The target is restriction endonuclease subunit S from Paenibacillus, possibly a single domain of it: MQLEQCASVTQGAFLNRIQTSPSSDAARLPLYTMKEMNEWLSSEPNIVPEHSQDVFVSKDRMGLLPIAREGLVLLSLTGQRAVALRQEHVGKLIPSNFAIIEPSEVLHPDYLEWFINEHPNSKKQLRVSTQGTSISALSIQMLRTLEIILPPMDEQVKVSIVHRLLHRKNRLVQERTILERHYATQTIIKNLKEENR

The starting binder is a nanobody (VHH) of 120 residues: QVQLQESGGGLVQAGGSLRLSCAASGSVSSIKVSGWYRQAPGKEREFVAGINSYGNTAYADSVKGRFTISRDNDTVYLQMNSLKPEDTAVYYCAASEDFYLDPDDETIYWGQGTQVTVSS

Structure prediction before any mutation:
């Protein structure tokens, strides 16, 4: 089944078409970034979670812009990786380096994230689609024709649960490692001060 | 490839209401934003209201609270309440394959326009 048969696929907003100077007629919007996507995909915790970039847009048509919400799946057109959006992403403007995928009721967002990122069939299709270009960037049309292996919803949910559990486990392991290094460093500093008395 | 047909314009007294309709046909699955522009005599075309494929809406400040845009399948509606003489204009249905509904974008589709006249 092709992706366009079970989802809507559109491109995010081109910032050069929508940015304006700060003014009383402009609104400030947080931007969803590649940095944020990469932090999620790498499972690396960010000690200070932050949005590195806001943009100003005209208030009169701001409501029409592609704003992140739960249920969407973003795909980096250059990185060929996907993230199912969660509550923490809501309200961020989605720029044009991302494809915005809205799954229909037969396609689970977390299953799609897993399928795009992990399934060998998906990886093969994406690699073949960019073969022979000087820029390894996907097009929206190539994504629309991506063949999706679509099991029944209860199977998709099972895959989704395992995928989320593995991601949470990896994140906790990385958090523990950071805390252990911090504690060790503070203990060493304390011992050095006592020794120099 | 997309055709837009407006209806519902006419003459109304100040304080009255009108409902405009815009039916889209053809390759309608590519439309991301639909909406309305208006042009009064001697003025530039101005944005009135829009609705995107997710159901999100935007309104010009001059019509907020009085106009409501909505969509049912391939038909977009503009409910215009508490009409004022300054709302008199030709109203154009517009549709775009991107999120900007920019009148200078060659990818925008236009209807033929419908006259709305508000008498005092």
């Amino acid at each position: 089944m092709q992706l366009e048969q079970c989802a809507s696929v559109t491109q995010g907003a081109f910032l050069n078409r929508i940015q304006t100077s700060p003014s009383s007629d402009a609104a400030r919007l947080p931007l969803y970034t590649m940095k944020e996507m990469n932090e999620w995909l790498s499972s690396e915790p960010n000690i200070v979670p932050e949005h590195s970039q806001d943009v100003f847009v005209s208030k009169d048509r701001m409501g029409l812009l592609p704003i992140a919400r739960e249920g969407l799946v973003l795909l980096s057109l250059t990185g060929q990786r996907a993230v199912a959006l969660r509550q923490e992403h809501v309200g961020k403007l989605i720029p044009s380096n991302f494809a915005i995928i809205e799954p229909s009721e037969v396609l689970h967002p977390d299953y799609l994230e897993w399928f795009i990122n992990e399934h060998p069939n998906s990886k093969k299709q994406l690699r073949v689609s960019t073969q022979g270009t000087s820029i390894s960037a996907l097009s929206i049309q190539m994504l629309r024709t991506l063949e999706i292996i679509l099991p029944p919803m209860d199977e998709q949910v099972k895959v989704s649960i395992v995928h989320r559990l593995l991601h949470r486990k990896n994140r906790l392991v990385q958090e523990r490692t950071i805390l252990e290094r911090h504690y060790a460093t503070q203990t060493i500093i304390k011992n050095l001060k006592e020794e120099n008395r | 490839q997309v055709q837009l047909q407006e209806s519902g314009g006419g003459l109304v007294q100040a304080g009255g209401s009108l409902r405009l309709s815009c039916a889209a046909s053809g390759s309608v699955s590519s439309i991301k934003v639909s909406g309305w522009y208006r042009q009064a005599p001697g003025k530039e075309r101005e944005f009135v209201a829009g609705i995107n494929s997710y159901g999100n809406t935007a309104y010009a400040d001059s019509v907020k609270g009085r106009f409501t845009i909505s969509r049912d399948n391939d038909t977009v509606y503009l409910q215009m309440n508490s009409l004022k003489p300054e709302d008199t204009a030709v109203y154009y249905c517009a549709a775009s394959e991107d999120f900007y509904l920019d009148p200078d974008d060659e990818t925008i589709y236009w209807g033929q326009g419908t006259q709305v006249t508000v008498s005092s």

Residues are numbered sequentially along each chain, not by an antibody scheme. All structures here, and every gain, loss or neutral result, come from computation and not from measurement.

The site spans the target's T10 to I18, its R61 to P66, and the strand residues L72 and E102. The binder's V33, F47 and A58 gather around target L64, while binder Y37 and the backbone of L101 hydrogen-bond to target R61. CDR2 reaches toward the strands, and CDR3 meets target A13, R17, I18 and P66. Each mutant is built on the baseline, the best design so far, and compared with it.

## Mutant 1: N52T

The binder's N52, in CDR2, hydrogen-bonds to the backbone of target L64. Changing it to threonine gives a predicted loss, and the starting design remains the baseline.

The mutant has no reliable binding pose, so its contacts cannot be read. Threonine is polar but shorter than asparagine, and its hydroxyl may not reach the same backbone partner.

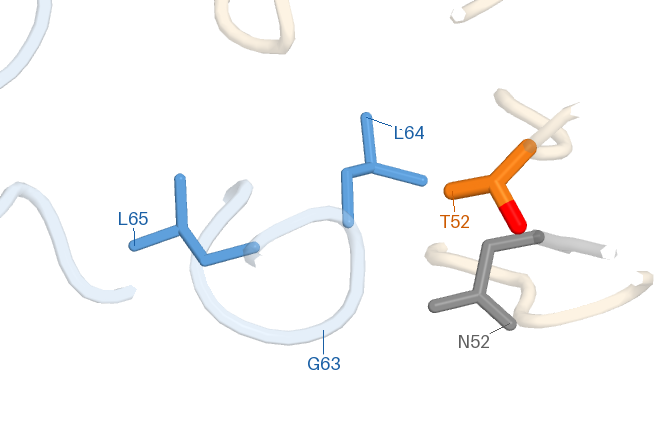
N52T is shown with target G63, L64 and L65, the old side chain in gray, the new one in orange and the target's residues in blue. The close-ups each come from a single predicted structure, whose polar contacts are dashed; the text counts only contacts that most of the models share.

## Mutant 2: G50E/D102N

Binder G50, in CDR2, grazes target L64, and D102, in CDR3, grazes target R61. Together the changes bring a predicted loss, and neither is kept.

No dependable pose emerges. Glutamate adds bulk and charge beside a leucine, while asparagine removes a negative charge near an arginine. Either could be responsible.

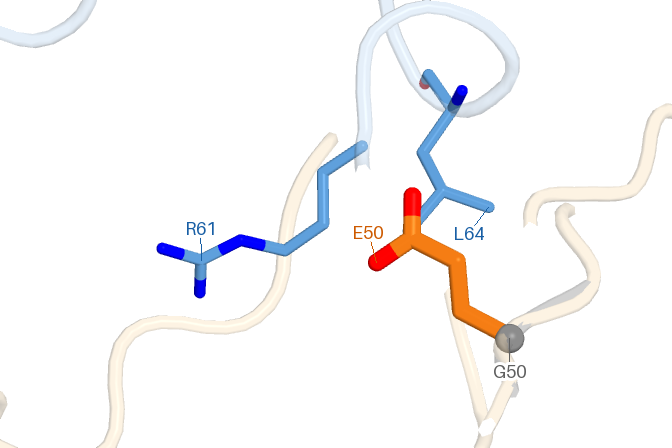
G50E, laid onto the earlier design's pose, is shown with target R61 and L64.

## Mutant 3: N52I/N56I

This mutant replaces two CDR2 asparagines: N52, with its bond to the target's L64 backbone, and N56, which lightly touches target G63 and L64. The result is a predicted loss, so the baseline stands.

The binder's placement is again uncertain. An isoleucine side chain cannot hydrogen-bond, which plausibly matters at 52, but the two changes cannot be separated.

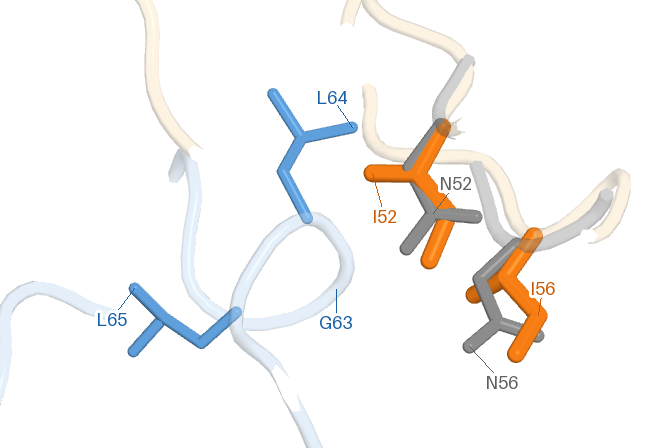
N52I/N56I, laid onto the earlier design's pose, is shown with target G63, L64 and L65.

## Mutant 4: F99W

In CDR3, binder F99 rests against target P66. Tryptophan here produces a predicted gain, and the mutant becomes the baseline.

W99 keeps P66, adds packing on target T10, Q11, A13 and L65, and hydrogen-bonds to the backbone of Q11 and G12. Binder K32 also picks up Q11. The larger indole probably bridges the two stretches of the site, and it carries an NH donor that phenylalanine lacks.

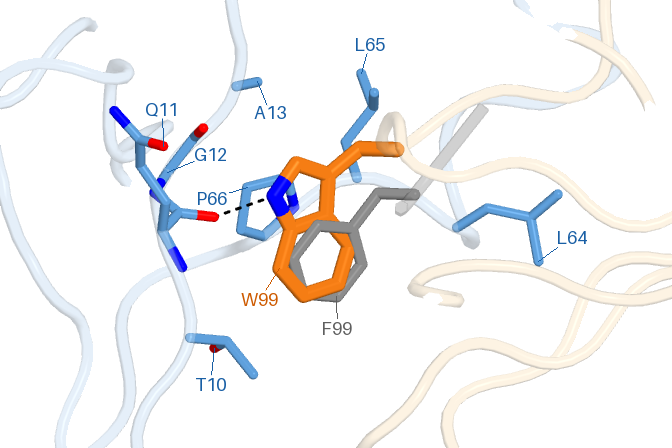
F99W is shown with target T10 to A13 and L64 to P66.

## Mutant 5: N52D

In the new baseline, binder N52 both packs against target L64 and bonds to its backbone. Aspartate causes a large predicted loss and is discarded.

No well-defined pose remains. Aspartate has nearly the shape of asparagine, but it is charged and lacks the amide NH2. This suggests that the position needs a neutral hydrogen-bond donor as well as the right size.

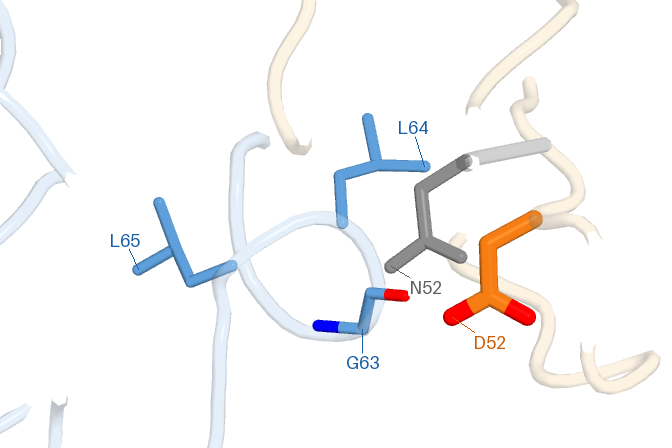
N52D is shown with target G63, L64 and L65.

## Mutant 6: G50A/A58E

Both CDR2 positions face target L64, with G50 brushing it and A58 packed against it. The predicted loss is large, and the baseline is unchanged.

The complex cannot be modelled with confidence. A methyl at 50 may crowd the leucine, or a carboxylate at 58 may suit it poorly, especially with target D60 nearby.

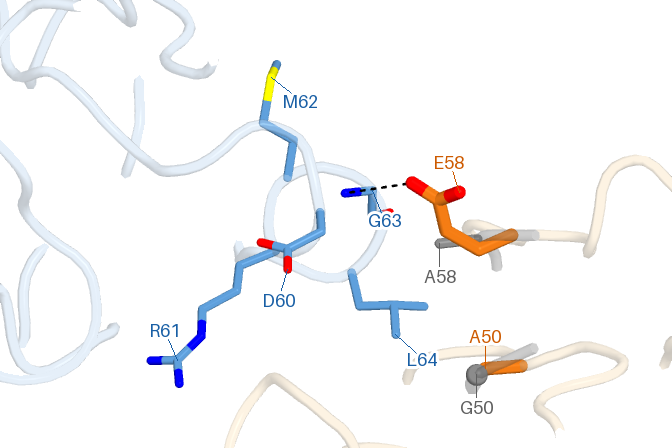
G50A/A58E is shown with target D60 to L64.

## Mutant 7: A58L

Binder A58, which lies against target L64, now becomes leucine. The prediction is essentially unchanged, and alanine stays.

L58 still packs on L64, but binder Y37, F47 and L101 all lose their contacts with target R61. The position seems to accept a larger nonpolar group. The contacts do not explain why releasing R61 costs so little.

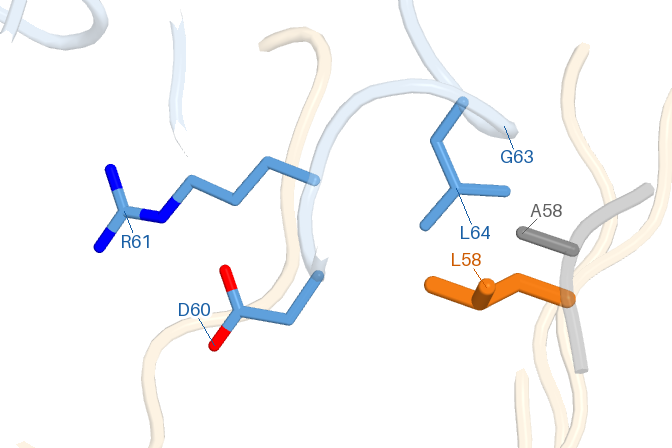
A58L is shown with target D60, R61, G63 and L64.

## Mutant 8: N52H

Histidine replaces the binder asparagine that packs on target L64 and bonds to its backbone. A large predicted loss follows, and N52 is retained.

The mutant finds no convincing pose. Histidine can donate a hydrogen bond, but its ring is bulkier and places the donor differently. Taken with threonine, isoleucine and aspartate, it points to a need for the particular geometry of a small amide.

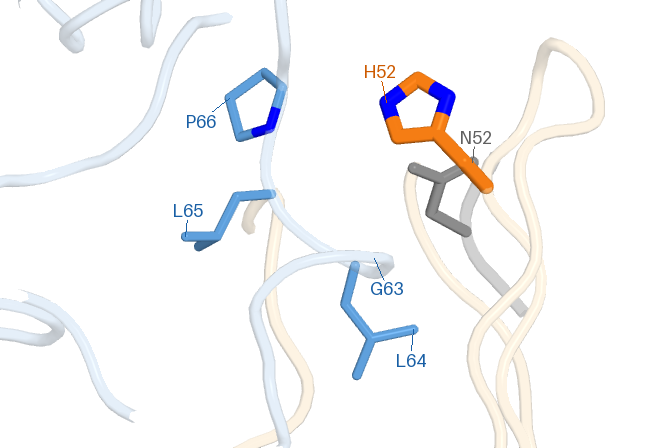
N52H is shown with target G63 to P66.

## Mutant 9: Y54F

Binder Y54, in CDR2, packs on target P66 in the current baseline. Removing its hydroxyl yields a predicted gain, and F54 joins W99 in the baseline.

F54 holds P66 and also meets target L72 and I100. These side chains form a hydrophobic patch, which likely accepts a plain ring more readily than one with a polar tip.

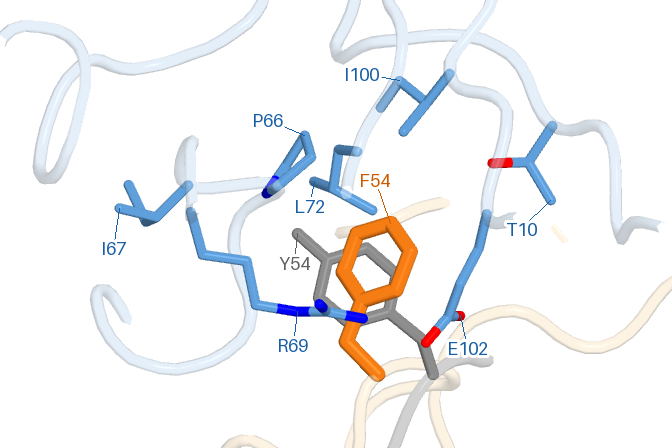
Y54F is shown with target residues including P66, L72, I100 and E102.

## Mutant 10: W99F

Binder W99 currently packs on target A13 and P66 and bonds to the Q11 backbone. Returning to phenylalanine leads to a large predicted loss, so tryptophan stays.

F99 touches target G12, A13 and P66 but makes no hydrogen bond. Elsewhere, binder Y100 loses target I18, and N52 gains a bond to the target's L65 backbone. Since the smaller ring still packs, the indole's backbone bond is probably an important part of its advantage.

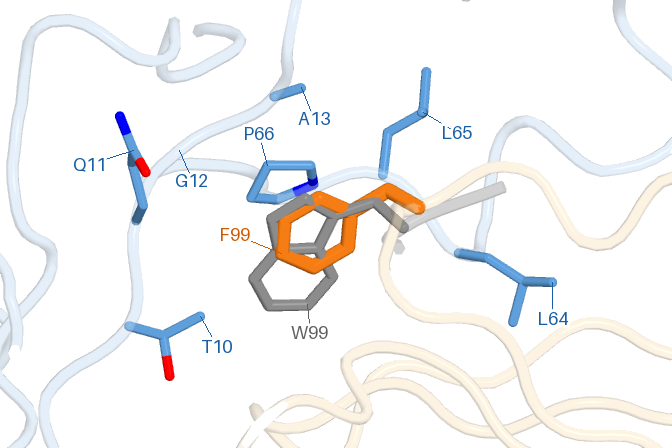
W99F is shown with target T10 to A13 and L64 to P66.

## Mutant 11: G50F

Binder G50, only just in contact with target L64, is changed alone to phenylalanine. This gives a large predicted loss, and glycine is kept.

No trustworthy pose is found. Even a hydrophobic side chain is unwelcome beside this leucine, so the likely problem is space. That reading also fits the earlier mutants carrying glutamate or alanine at 50, although each had a second change.

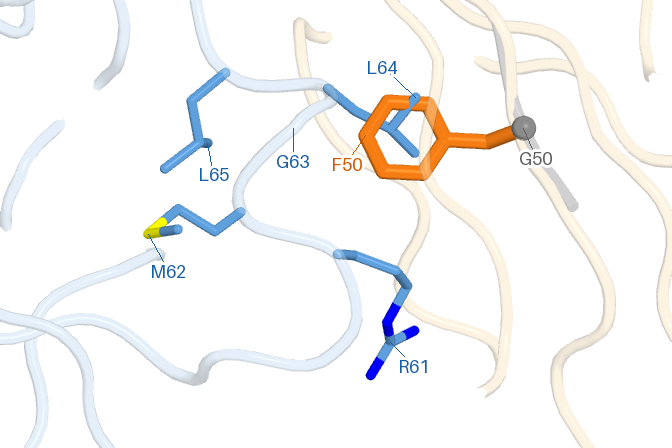
G50F, laid onto the earlier design's pose, is shown with target R61 to L65.

## Mutant 12: F54L

Binder F54 covers target P66, L72 and I100. With leucine there is no clear predicted gain or loss, and the baseline keeps F54.

L54 retains P66 and I100 but not L72, while binder N52 adds a bond to the target's L65 backbone. Nonpolar character appears to matter more here than aromaticity, consistent with the gain from removing the tyrosine hydroxyl.

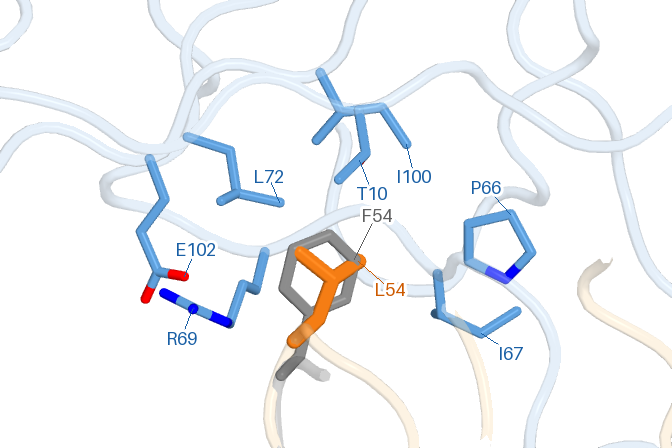
F54L is shown with target residues including P66, L72 and I100.

## Mutant 13: N56S/Y100G

Binder N56 skims target G63, L64 and L65, while Y100, in CDR3, packs on target I18, R61 and L65. The pair delivers a predicted gain, and both changes enter the baseline.

S56 lightly touches G63 and L64, and G100 has no lasting contact with the target. The contacts therefore do not account for the gain. Glycine might let CDR3 settle more easily around W99, but neither change is tested alone.

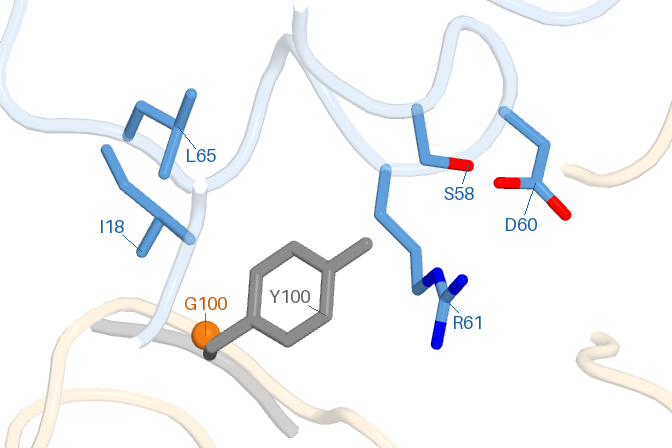
Y100G is shown with target residues including I18, R61 and L65.

## Mutant 14: S53I/D98R/P103R

Binder S53, in CDR2, makes no consistent target contact. In CDR3, D98 packs on target R17 and forms a salt bridge with it, and P103 grazes target R61. The outcome is a predicted gain, and all three changes are carried forward.

I53 now packs on target T10. R98 still lies against R17, although like charges replace the salt bridge, and R103 has no persistent contact. Binder F54 trades target T10 and P66 for E102, and A58 loses G63. The new packing by I53 may offset the charge repulsion, but no single change can be credited.

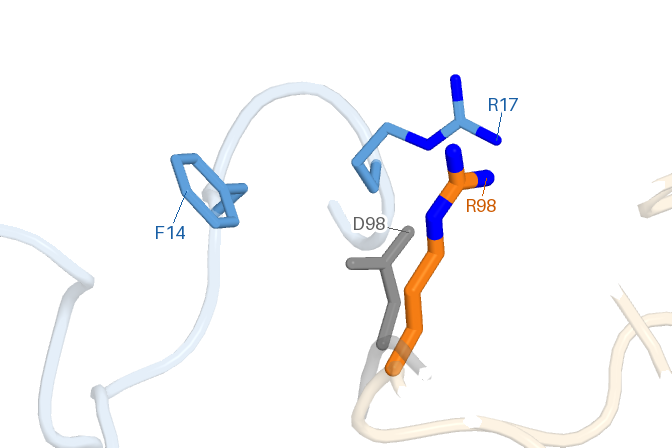
D98R is shown with target F14 and R17.

## Mutant 15: R98Y

Binder R98 packs against target R17, close to its positive charge. Tyrosine leaves the prediction about level, so the baseline keeps arginine.

Y98 packs on target F14 and R17, and binder D105 gains a salt bridge with R17. These contacts look favorable, and they do not explain the lack of a gain. Position 98 seems fairly indifferent to charge.

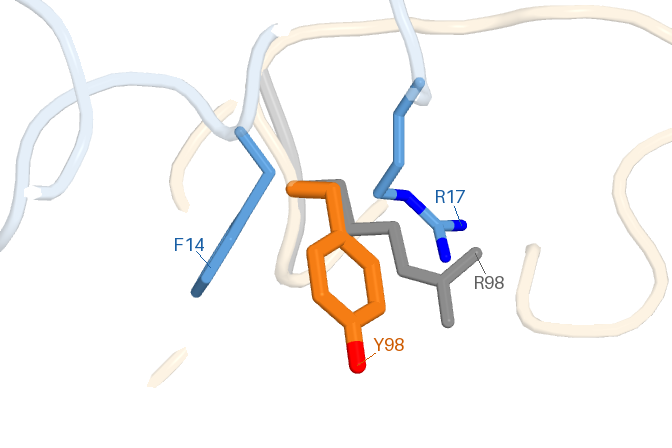
R98Y is shown with target F14 and R17.

## What the target wants

The best design is mutant 14, which carries S53I/Y54F/N56S/D98R/F99W/Y100G/P103R. It shows a large predicted gain over the start, and its interface is modelled with confidence.

Its sequence is: QVQLQESGGGLVQAGGSLRLSCAASGSVSSIKVSGWYRQAPGKEREFVAGINIFGSTAYADSVKGRFTISRDNDTVYLQMNSLKPEDTAVYYCAASERWGLDRDDETIYWGQGTQVTVSS

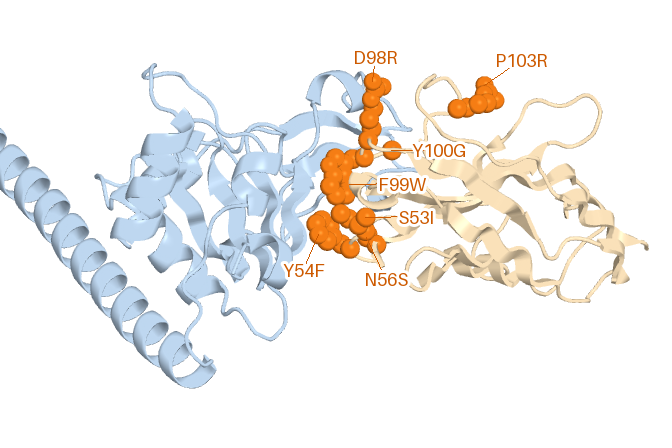
The final complex is shown with the target in pale blue, the binder in pale orange and the side chains that differ from the start as orange spheres.

The predictions favor a close fit around target L64, supplied by binder V33, F47, N52 and A58. Asparagine at 52 bonds to the L64 backbone, and glycine at 50 appears to leave necessary room. Position 58 accepts alanine or leucine. Nearby, binder S56 bonds to the target's G63 backbone in the final model, and Y37 and the L101 backbone hold target R61.

They also favor tryptophan at binder position 99, spanning target T10, A13, L65 and P66 and bonding to the Q11 backbone. Position 54 prefers a nonpolar side chain, phenylalanine or leucine, facing target I100. Isoleucine at 53 and glycine at 100 belong to the best design, but their support comes only from combined changes. A salt bridge from position 98 to target R17 appears dispensable.

On these predictions, the things to avoid are replacing N52, adding bulk at 50, shrinking W99 to phenylalanine and restoring the hydroxyl at 54.